The target was the calponin-homology (CH) domain-containing protein from Crassostrea gigas.

Target sequence: MDRNKQDVENLKTMWKRDYEQKAHDALKFIKTTIDESVETSGEMVNFYNQLKNGVLLCKLVNALKRGTCTIPETRFASPREGELIKLAIIGMEQLGVTGLFQKDDLVEMKNLTKWLTAICTLQENKN

Starting minibinder sequence: SETEAEKRARFRRIIKVILQAVKERGGGAPSPSVIRRNLRDYFRVDDEDVDRLAEAVMAALAALQ

A model of the two together, with the target as the first chain:
């Protein structure tokens, strides 16, 4: 086995484990903050699937500061996922989380680490 | 025991390995604190060199983008 190849695989394994622990903690933070059922597995696919429609993120922002993200009531037909993500980004900026990612970092899974970092920052700020 | 030339070669290999792992991972690079931890604990880089090598790693990662 090429030593360089082994080191690459070991690093990827260590980084995956670290990401999954942090993602699980971030989803638990969302779950407890909005007091709703949330699947908290730290797997990247679950993190993406839970957050990609923007609903949990908007609810999180509103729970941290009322009126920060106006979530359409059930009387709205079906807001597009990108619109809720944009509202969540605006709300997070109002809460002091800046230097954020674009909508596509989440919606197209281009940089989920940026989204994870943003949620972790909200958690640290509350504490 | 380790010469300066051997140290430079070891550091170049570490940078190469980290850059390759970032490319294969997708989703962006890990945070600087994670990189420093890997240099110290996994690669066993002496404390006097960790920050300098971490800066070199982060500069190389930025050049990829």
């Amino acid at each position: 086995m090429d030593r360089n190849k082994q080191d690459v695989e070991n690093l990827k394994t260590m980084w995956k484990r670290d990401y999954e622990q942090k993602a699980h903690d971030a989803l638990k933070f969302i779950k407890t903050t909005i007091d709703e059922s949330v699947e908290t597995s730290g797997e990247m696919v679950n993190f993406y699937n839970q957050l990609k429609n923007g609903v949990l993120l908007c609810k999180l922002v509103n729970a941290l500061k009322r009126g920060t993200c106006t979530i359409p009531e059930t009387r709205f037909a079906s807001p597009r996922e990108g619109e809720l993500i944009k509202l969540a980004i605006i709300g997070m900026e109002q809460l002091g989380v800046t230097g954020l990612f674009q909508k596509d970092d989440l919606v197209e899974m281009k940089n989920l680490t940026k989204w994870l970092t943003a949620i972790c920052t909200l958690q640290e700020n509350k504490n | 025991s380790e010469t300066e030339a051997e140290k430079r070669a070891r550091f170049r290999r570490i940078i190469k390995v980290i850059l390759q792992a970032v490319k294969e991972r997708g989703g962006g690079a890990p945070s600087p604190s994670v990189i420093r931890r890997n240099l110290r604990d996994y690669f066993r880089v002496d404390d006097e060199d960790v920050d300098r090598l971490a800066e070199a790693v982060m500069a190389a990662l930025a050049a990829l983008q």

All complexes described here were modeled, and the binding outcomes drawn from them are predictions rather than measurements.

## Round 1: R13H, A21D, P30L

Once R13H, A21D and P30L were in the sequence, predicted affinity was far lower, and the starting sequence remained the working design. In binder helix 1, Arg13 had formed a salt bridge with target Asp7, and Ala21 had nestled among target Val8, Leu11 and Trp15. The binder's loop residue Pro30 had also touched that tryptophan. The variant could not be placed reliably. A carboxylate in such nonpolar surroundings was a plausible cause, though any of the changes could have contributed.

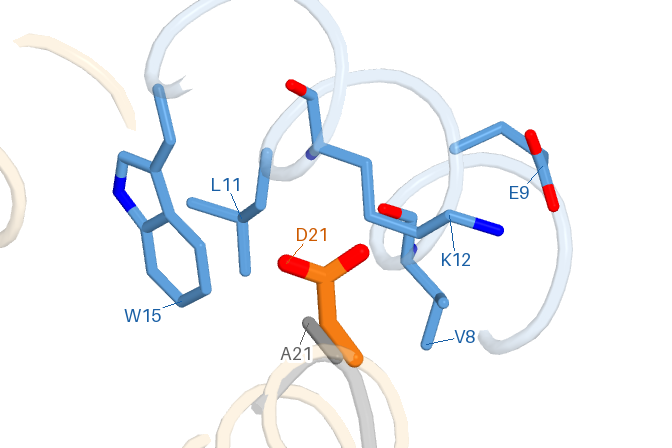
A21D laid onto the earlier pose, with the old side chain gray, the new one orange, and target Val8, Glu9, Leu11, Lys12 and Trp15 blue. Dashes in these pictures mark polar contacts in a single prediction; some don't hold up in repeat predictions, and the text doesn't count them.

## Round 2: V22A, G28T, N38T

V22A, G28T and N38T together were predicted to be neutral for binding and were not kept. Alanine at binder position 22 nearly lost touch with target Trp15, while loop residue Thr28 only grazed the target. In helix 2, Thr38 preserved asparagine's hydrogen bond to Trp15 and traded target Leu11 for Met14. Binder Val34 now reached Trp15 and binder Arg37 paired with target Asp18, so gains may have balanced losses.

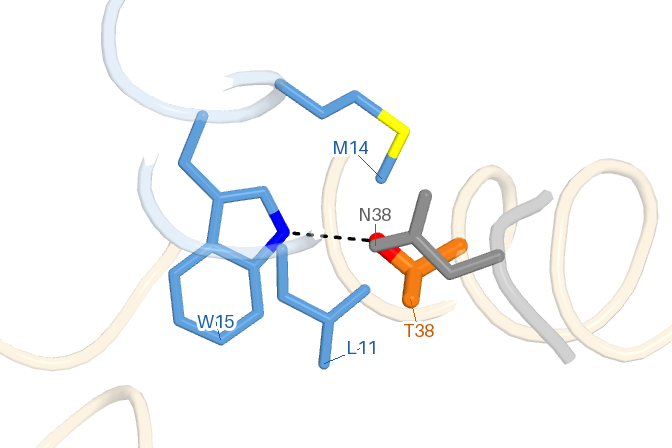
N38T beside target Leu11, Met14 and Trp15.

## Round 3: A21L, G27L, Y42M

Per the model, A21L, G27L and Y42M probably impaired recognition of the target severely, and they were dropped. No dependable complex emerged. Methionine lacked the hydroxyl of Tyr42, the binder helix 2 residue that had hydrogen-bonded to target Asp7 and Asn10, and leucine may have crowded the site of binder Ala21. In the loop, Gly27 had offered only a backbone bond to target Thr113, and the effect of replacing it could not be separated.

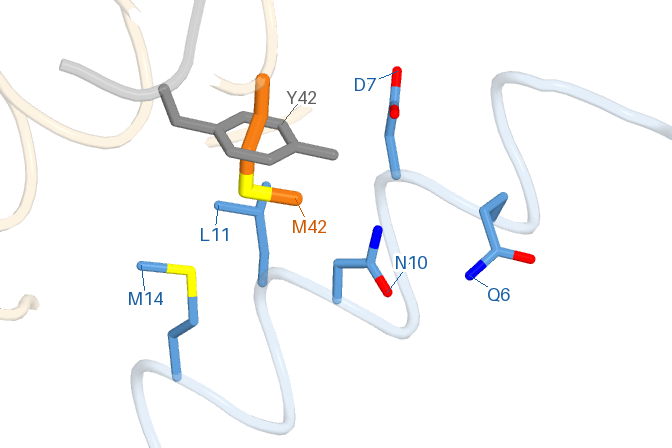
Y42M near target Asp7, Asn10, Leu11 and Met14.

## Round 4: G27D, N38M

With G27D and N38M in place, predicted affinity was essentially unchanged, so the working design stood. Binder Asp27 lost the backbone bond to target Thr113, and binder Met38 lay against target Leu11 and Trp15 without asparagine's hydrogen bond. Some packing by binder Ala21 and Tyr42 also went, perhaps offset by new contacts from helix 2 to target Asp18.

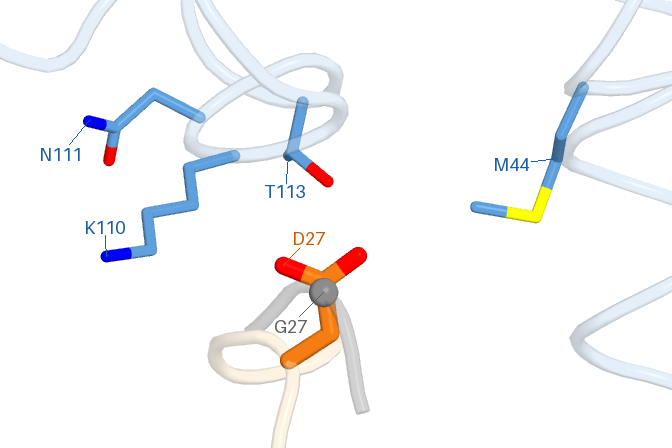
G27D with target Met44, Lys110, Asn111 and Thr113.

## Round 5: V17I, V22A

V17I and V22A were computed to be neutral for binding and were set aside. In binder helix 1, Ile17 covered target Asn4, Asp7 and Val8 just as valine had, so its extra carbon found no new partner. Binder Ala22 again fell almost out of reach of target Trp15, suggesting that valine's contact there contributed little.

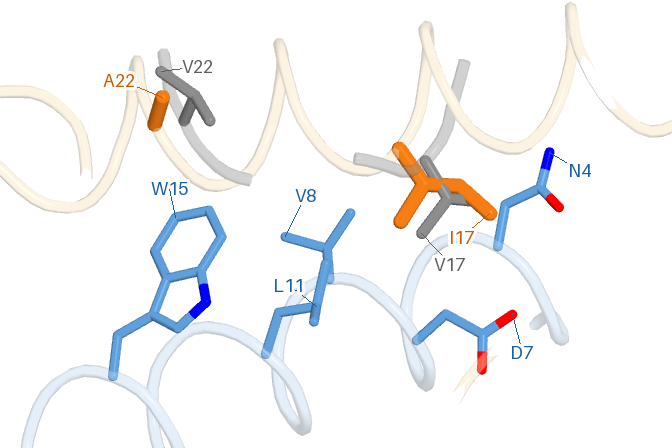
V17I and V22A along target Asn4, Asp7, Val8, Leu11 and Trp15.

## Round 6: G27Y, S31D, A54V

Per the model, G27Y, S31D and A54V probably enhanced recognition of the target, and all three entered the working design. Where glycine had no side chain, binder Tyr27 rested against target Tyr19, Met44 and Leu112, and its main chain hydrogen-bonded to those of target Leu112 and Thr113. Binder Arg37 also gained a salt bridge to target Asp18. Asp31 in the binder loop only brushed the target and Val54 in helix 3 made no lasting contact, so covering that hydrophobic patch was the likeliest source of the gain, although G27Y was not tested alone.

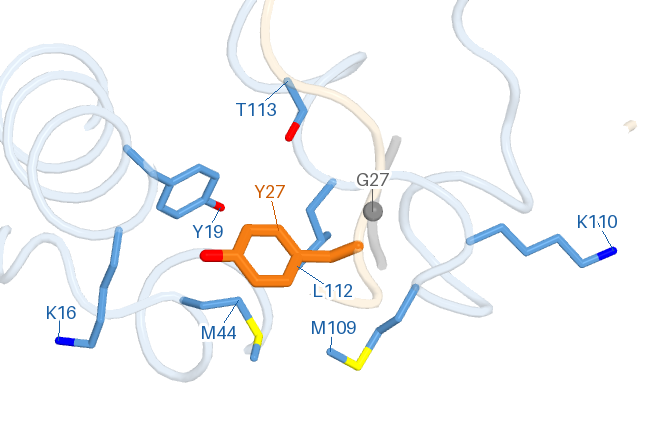
G27Y among target residues including Tyr19, Met44, Leu112 and Thr113.

## Round 7: R13L, N38F, Y42I

Once R13L, N38F and Y42I were introduced, expected affinity fell sharply, and they were discarded. Each put a pure hydrocarbon where the binder had made polar contacts: Arg13 with target Asn4 and Asp7, Asn38 with target Trp15, and Tyr42 with target Asp7 and Asn10. Such directional bonds help hold helices in register, which might explain why the model found no convincing arrangement without them.

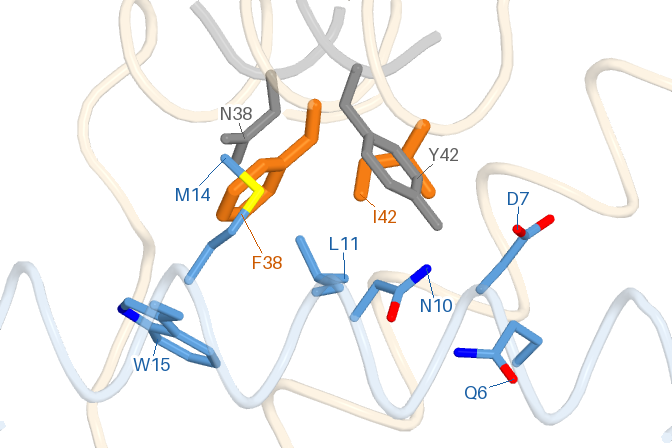
Y42I and N38F near target Asp7, Asn10, Leu11, Met14 and Trp15.

## Round 8: V17I, Y27P, N38T

The combination of V17I, Y27P and N38T was predicted to be unfavorable for binding and was not adopted. Binder Ile17 and Thr38 preserved their predecessors' contacts. Binder Pro27, however, retained only target Met44, losing target Tyr19, Leu112 and the main-chain bonds. Since V17I and N38T had each appeared in neutral variants, the looser loop in this particular complex seemed the more likely cost.

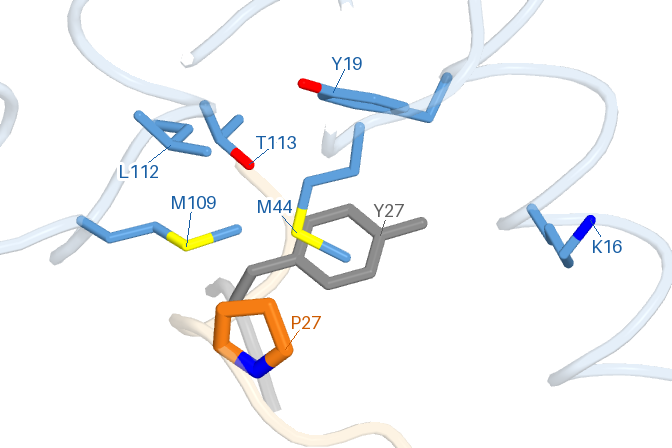
Y27P with target Tyr19, Met44, Met109, Leu112 and Thr113.

## Round 9: V17I, Y27W, Y42H

In the model, V17I, Y27W and Y42H probably weakened recognition of the target, leaving the working design as it was. Binder Ile17 behaved as before, and binder Trp27 kept the main-chain pairing but exchanged packing on target Leu112 for Lys16. Binder His42 still bonded to target Asp7 but no longer to Asn10. Either the bulkier indole or the shorter reach of histidine could have been responsible.

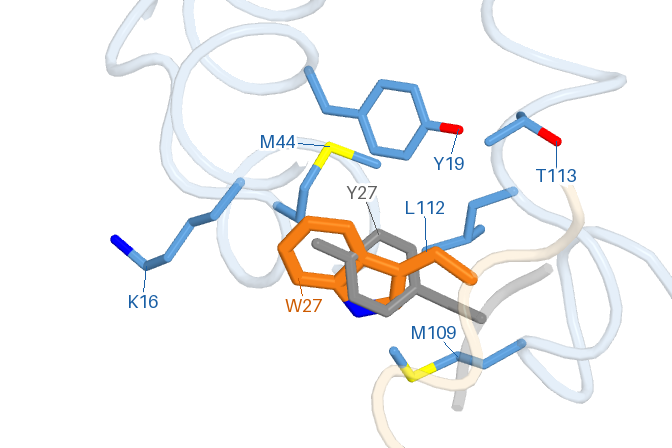
Y27W beside target Lys16, Tyr19, Met44 and Leu112.

## Round 10: E24D, I35V, F43M

With E24D, I35V and F43M in the sequence, computed affinity was lower, and none was kept. Asp24 in binder helix 1 retained glutamate's salt bridge to target Lys12, along with its proximity to the like-charged target Glu9. In helix 2, Val35 lost a marginal contact with target Trp15, and Met43 only skimmed target Asp7 and Leu11, where phenylalanine had packed. Losing that rigid ring was the most visible candidate for the decline.

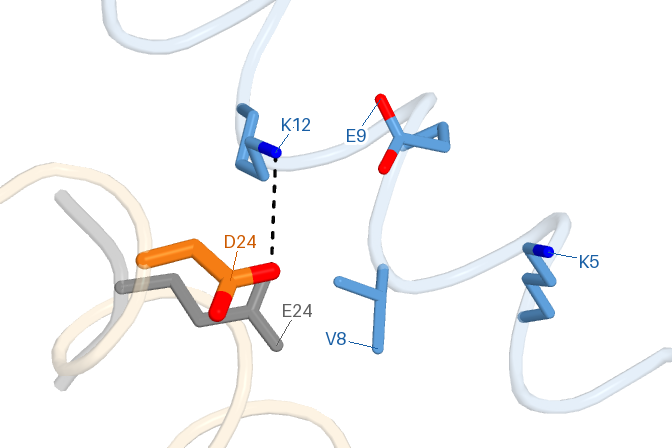
E24D near target Lys5, Val8, Glu9 and Lys12.

## Round 11: Y27D, F43Y

Y27D with F43Y was predicted to be unfavorable for binding, and the pair was dropped. Binder Asp27 gave up the hydrophobic patch and the main-chain bonds, retaining only a faint contact with target Thr113. A short, charged side chain was presumably too costly to strip of water there. Binder Tyr43 gained a hydrogen bond to target Asp7 but left target Leu11.

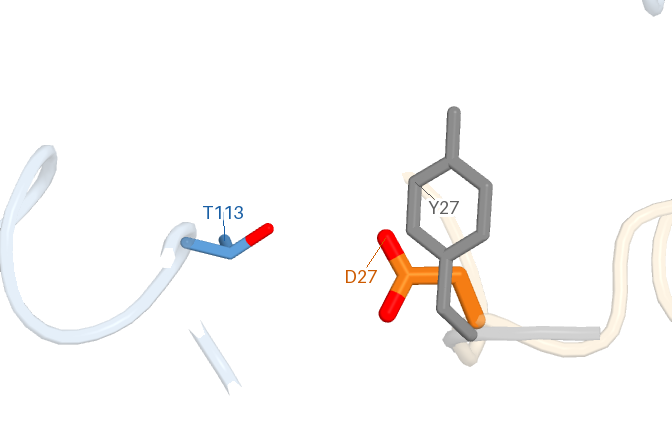
Y27D near target Thr113, with the old binder laid onto the new pose.

## Round 12: Y27I, F43Y

Per the model, Y27I and F43Y probably left recognition of the target intact, and the working design did not change. Binder Ile27 reproduced tyrosine's contacts with target Tyr19, Met44, Leu112 and Thr113, while binder Tyr43 again bonded to target Asp7. This variant differed from the previous one only at position 27, so isoleucine was favored over aspartate there. The patch apparently needed nonpolar surface, with or without an aromatic ring.

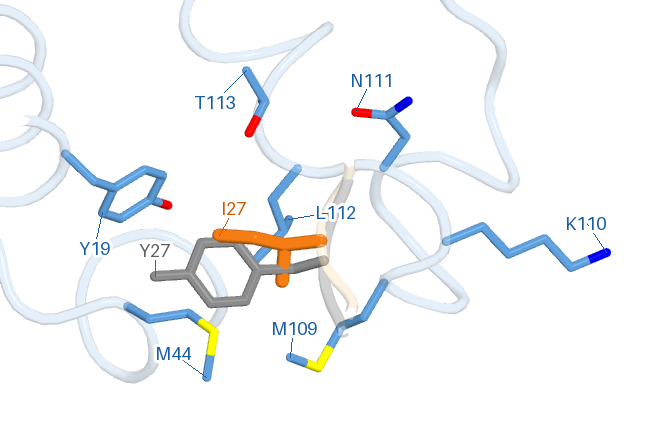
Y27I among target residues including Tyr19, Met44, Leu112 and Thr113.

## Round 13: R25M, Y27P

Once R25M and Y27P were in the sequence, predicted affinity was higher, and both were carried forward. At the end of binder helix 1, Met25 gave up arginine's hydrogen bond to target Thr113 and lay against target Lys12 as well as Trp15. Binder Pro27 fitted against target Met44, Met109 and Leu112 and kept the main-chain pairing, as proline can through its carbonyl. The backbone of binder Gly28 and Ala29 now also bonded to Thr113, although binder Ile18 eased off Trp15.

Proline had sat much more loosely in round 8. Removing Arg25 may have freed the loop to settle against target Thr113, but that earlier variant also carried V17I and N38T, so the comparison did not isolate methionine.

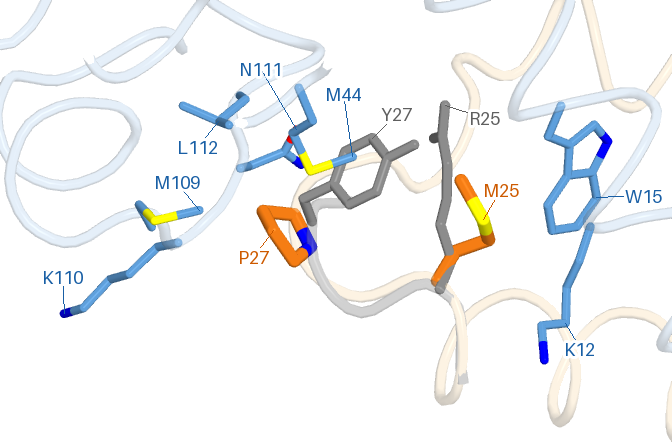
Y27P and R25M with target Lys12, Trp15, Met44, Met109 and Leu112.

## Round 14: R13W, V22F, E24W

R13W, V22F and E24W were computed to be unfavorable for binding and were not retained. All three binder aromatics found contacts: Trp13 with target Asn4 and Asp7, Phe22 with target Trp15, and Trp24 with target Lys12. Helix 1 nevertheless lost its salt bridges to Asp7 and Lys12, and binder Val17 left target Asn4. Added bulk seemed a poor substitute for complementary charge.

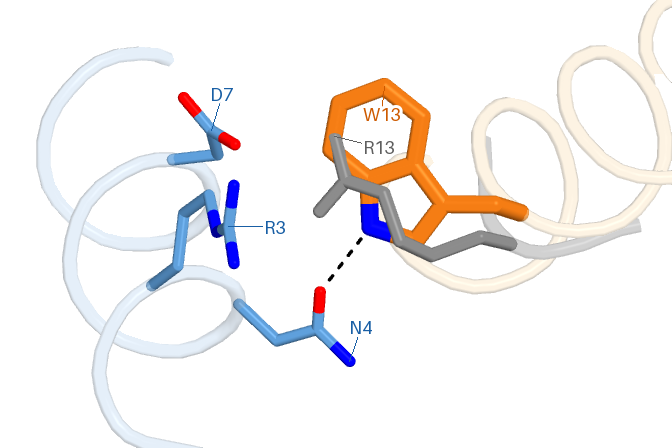
R13W beside target Arg3, Asn4 and Asp7.

## Round 15: V17A, A21L, F43W

According to the model, V17A, A21L and F43W probably damaged recognition of the target badly, so the working design stood. Binder Ala17 scarcely reached the target, binder Leu21 lost target Val8 and Trp15 while picking up Lys12, and binder Arg13 let go of target Asn4 and Asp7. Shrinking one side chain and enlarging another a turn away may have tilted helix 1. New contacts, including a bond from binder Trp43 to target Asp7, did not compensate.

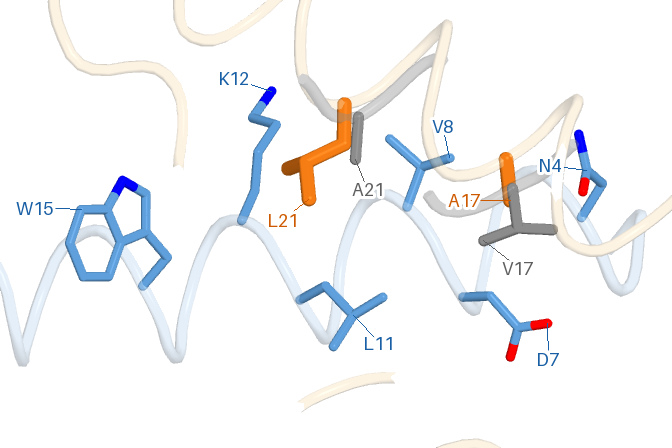
A21L and V17A along target Asn4, Asp7, Val8, Leu11, Lys12 and Trp15.

## Round 16: A21T, P30M

With A21T and P30M in place, expected affinity was much lower, and both were dropped. Binder Thr21 held only target Leu11, and binder Met30 lost proline's contact with target Trp15. Binder Pro27 also slipped from target Met109 and lost its backbone bond to Leu112. Branched threonine may have been too large for the alanine site, or the loop may have needed the stiffness of Pro30.

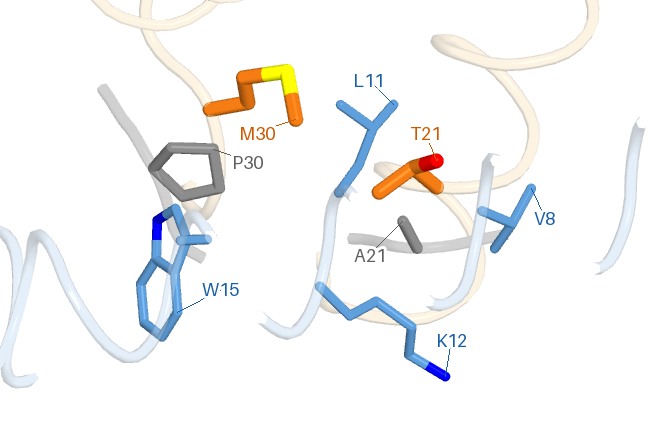
A21T and P30M with target Val8, Leu11, Lys12 and Trp15.

## Round 17: V22S, P30G, D31Y

V22S, P30G and D31Y were predicted to be strongly unfavorable for binding and were discarded. Binder Ser22 still met target Trp15, but binder Gly30 hardly did. Binder Tyr31 exchanged aspartate's hydrogen bond to target Thr117 for one to target Asp18, and lay against target Lys22 and Thr113. Although other residues closed in on Trp15, binder Pro27 loosened just as in round 16, consistent with Pro30 shaping the loop.

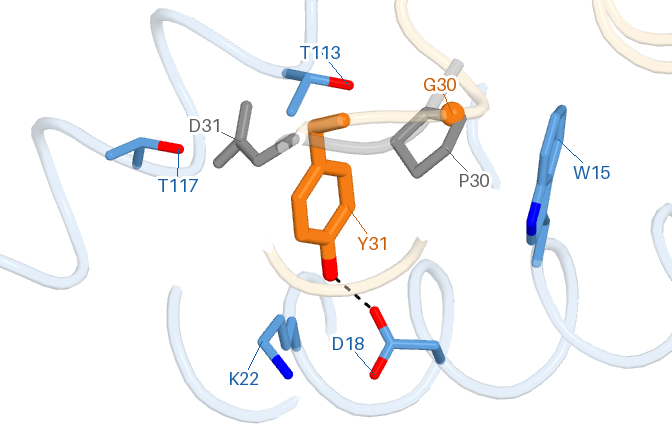
D31Y and P30G near target Trp15, Asp18, Lys22, Thr113 and Thr117.

## Round 18: P27K, V34I

Per the model, P27K and V34I probably impaired recognition of the target greatly, and neither was kept. Position 34 in binder helix 2 stayed at the fringe of the interface with either side chain. Binder Lys27, however, all but left the hydrophobic patch, and the neighboring loop residues lost their bonds to target Thr113 and Thr117. Positive charge appeared to suit this site no better than negative charge had.

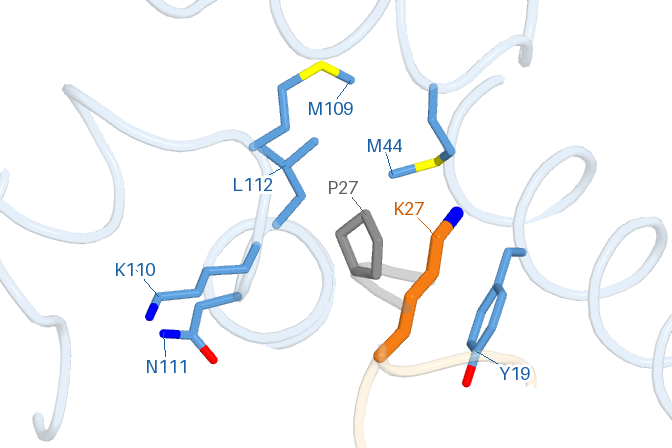
P27K with target Tyr19, Met44, Met109 and Leu112.

## Round 19: V17A, I18L, P27G

Once V17A, I18L and P27G were introduced, predicted affinity was far lower, and the working design was retained. Binder Gly27 made no stable contact, and binder Gly28 lost its bond to target Thr113. In helix 1, Ala17 only grazed the surface that valine had covered, although Leu18 gained packing against target Leu11 and Trp15. Removing nonpolar contact from both loop and helix probably outweighed that gain.

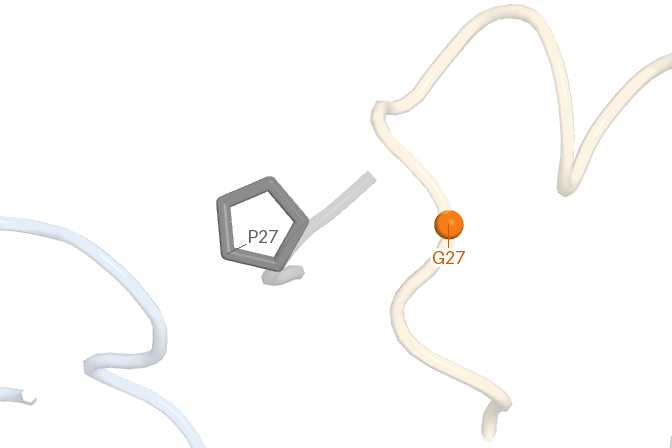
P27G with the old binder laid onto the new pose and no target residue close enough to draw.

## The resulting design

The best design overall came from round 13. It carried R25M, G27P, S31D and A54V relative to the start, had a confidently modeled interface, and was predicted to bind far better than the starting design.

Final sequence: SETEAEKRARFRRIIKVILQAVKEMGPGAPDPSVIRRNLRDYFRVDDEDVDRLVEAVMAALAALQ

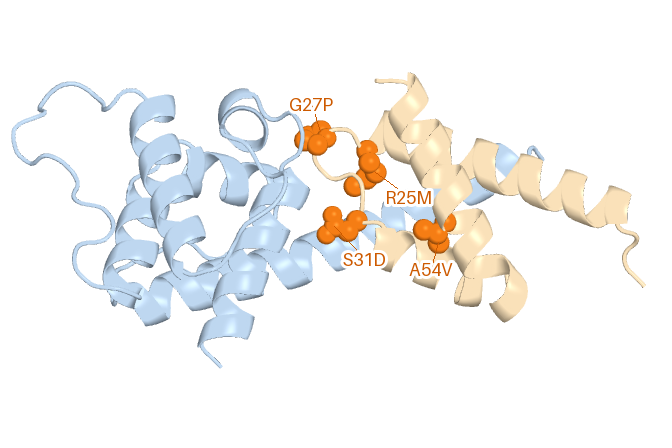
The whole final complex, with the target pale blue, the binder pale orange and the side chains that differ from the start as orange spheres.

## What the target wanted

The predictions favored a binder that gripped the target helix around Leu11 and Trp15 and anchored its loop on the patch formed by target Met44, Met109 and Leu112. That anchor called for a largely nonpolar residue at binder position 27: tyrosine or isoleucine served, and proline did best when accompanied by Met25. Binder Gly28 and Ala29 supplied backbone bonds to target Thr113, with Pro30 against target Trp15 and Asp31 bonded to target Thr117.

Along the binder helices, the predictions favored valine or isoleucine at 17, a small alanine at 21, and phenylalanine or tyrosine at 43. Around these lay polar pairs: Arg13 with target Asp7, Glu24 with target Lys12, Arg37 with target Asp18, and Tyr42 with target Asp7 and Asn10. Binder positions 22 and 38 were more forgiving.

Because changes always came in groups, the cautions remained inferences. The predictions argued against charge or glycine at 27, alanine at 17, anything larger than alanine at 21, replacing Pro30, and trading the polar contacts of Arg13 and Tyr42 for hydrophobic bulk.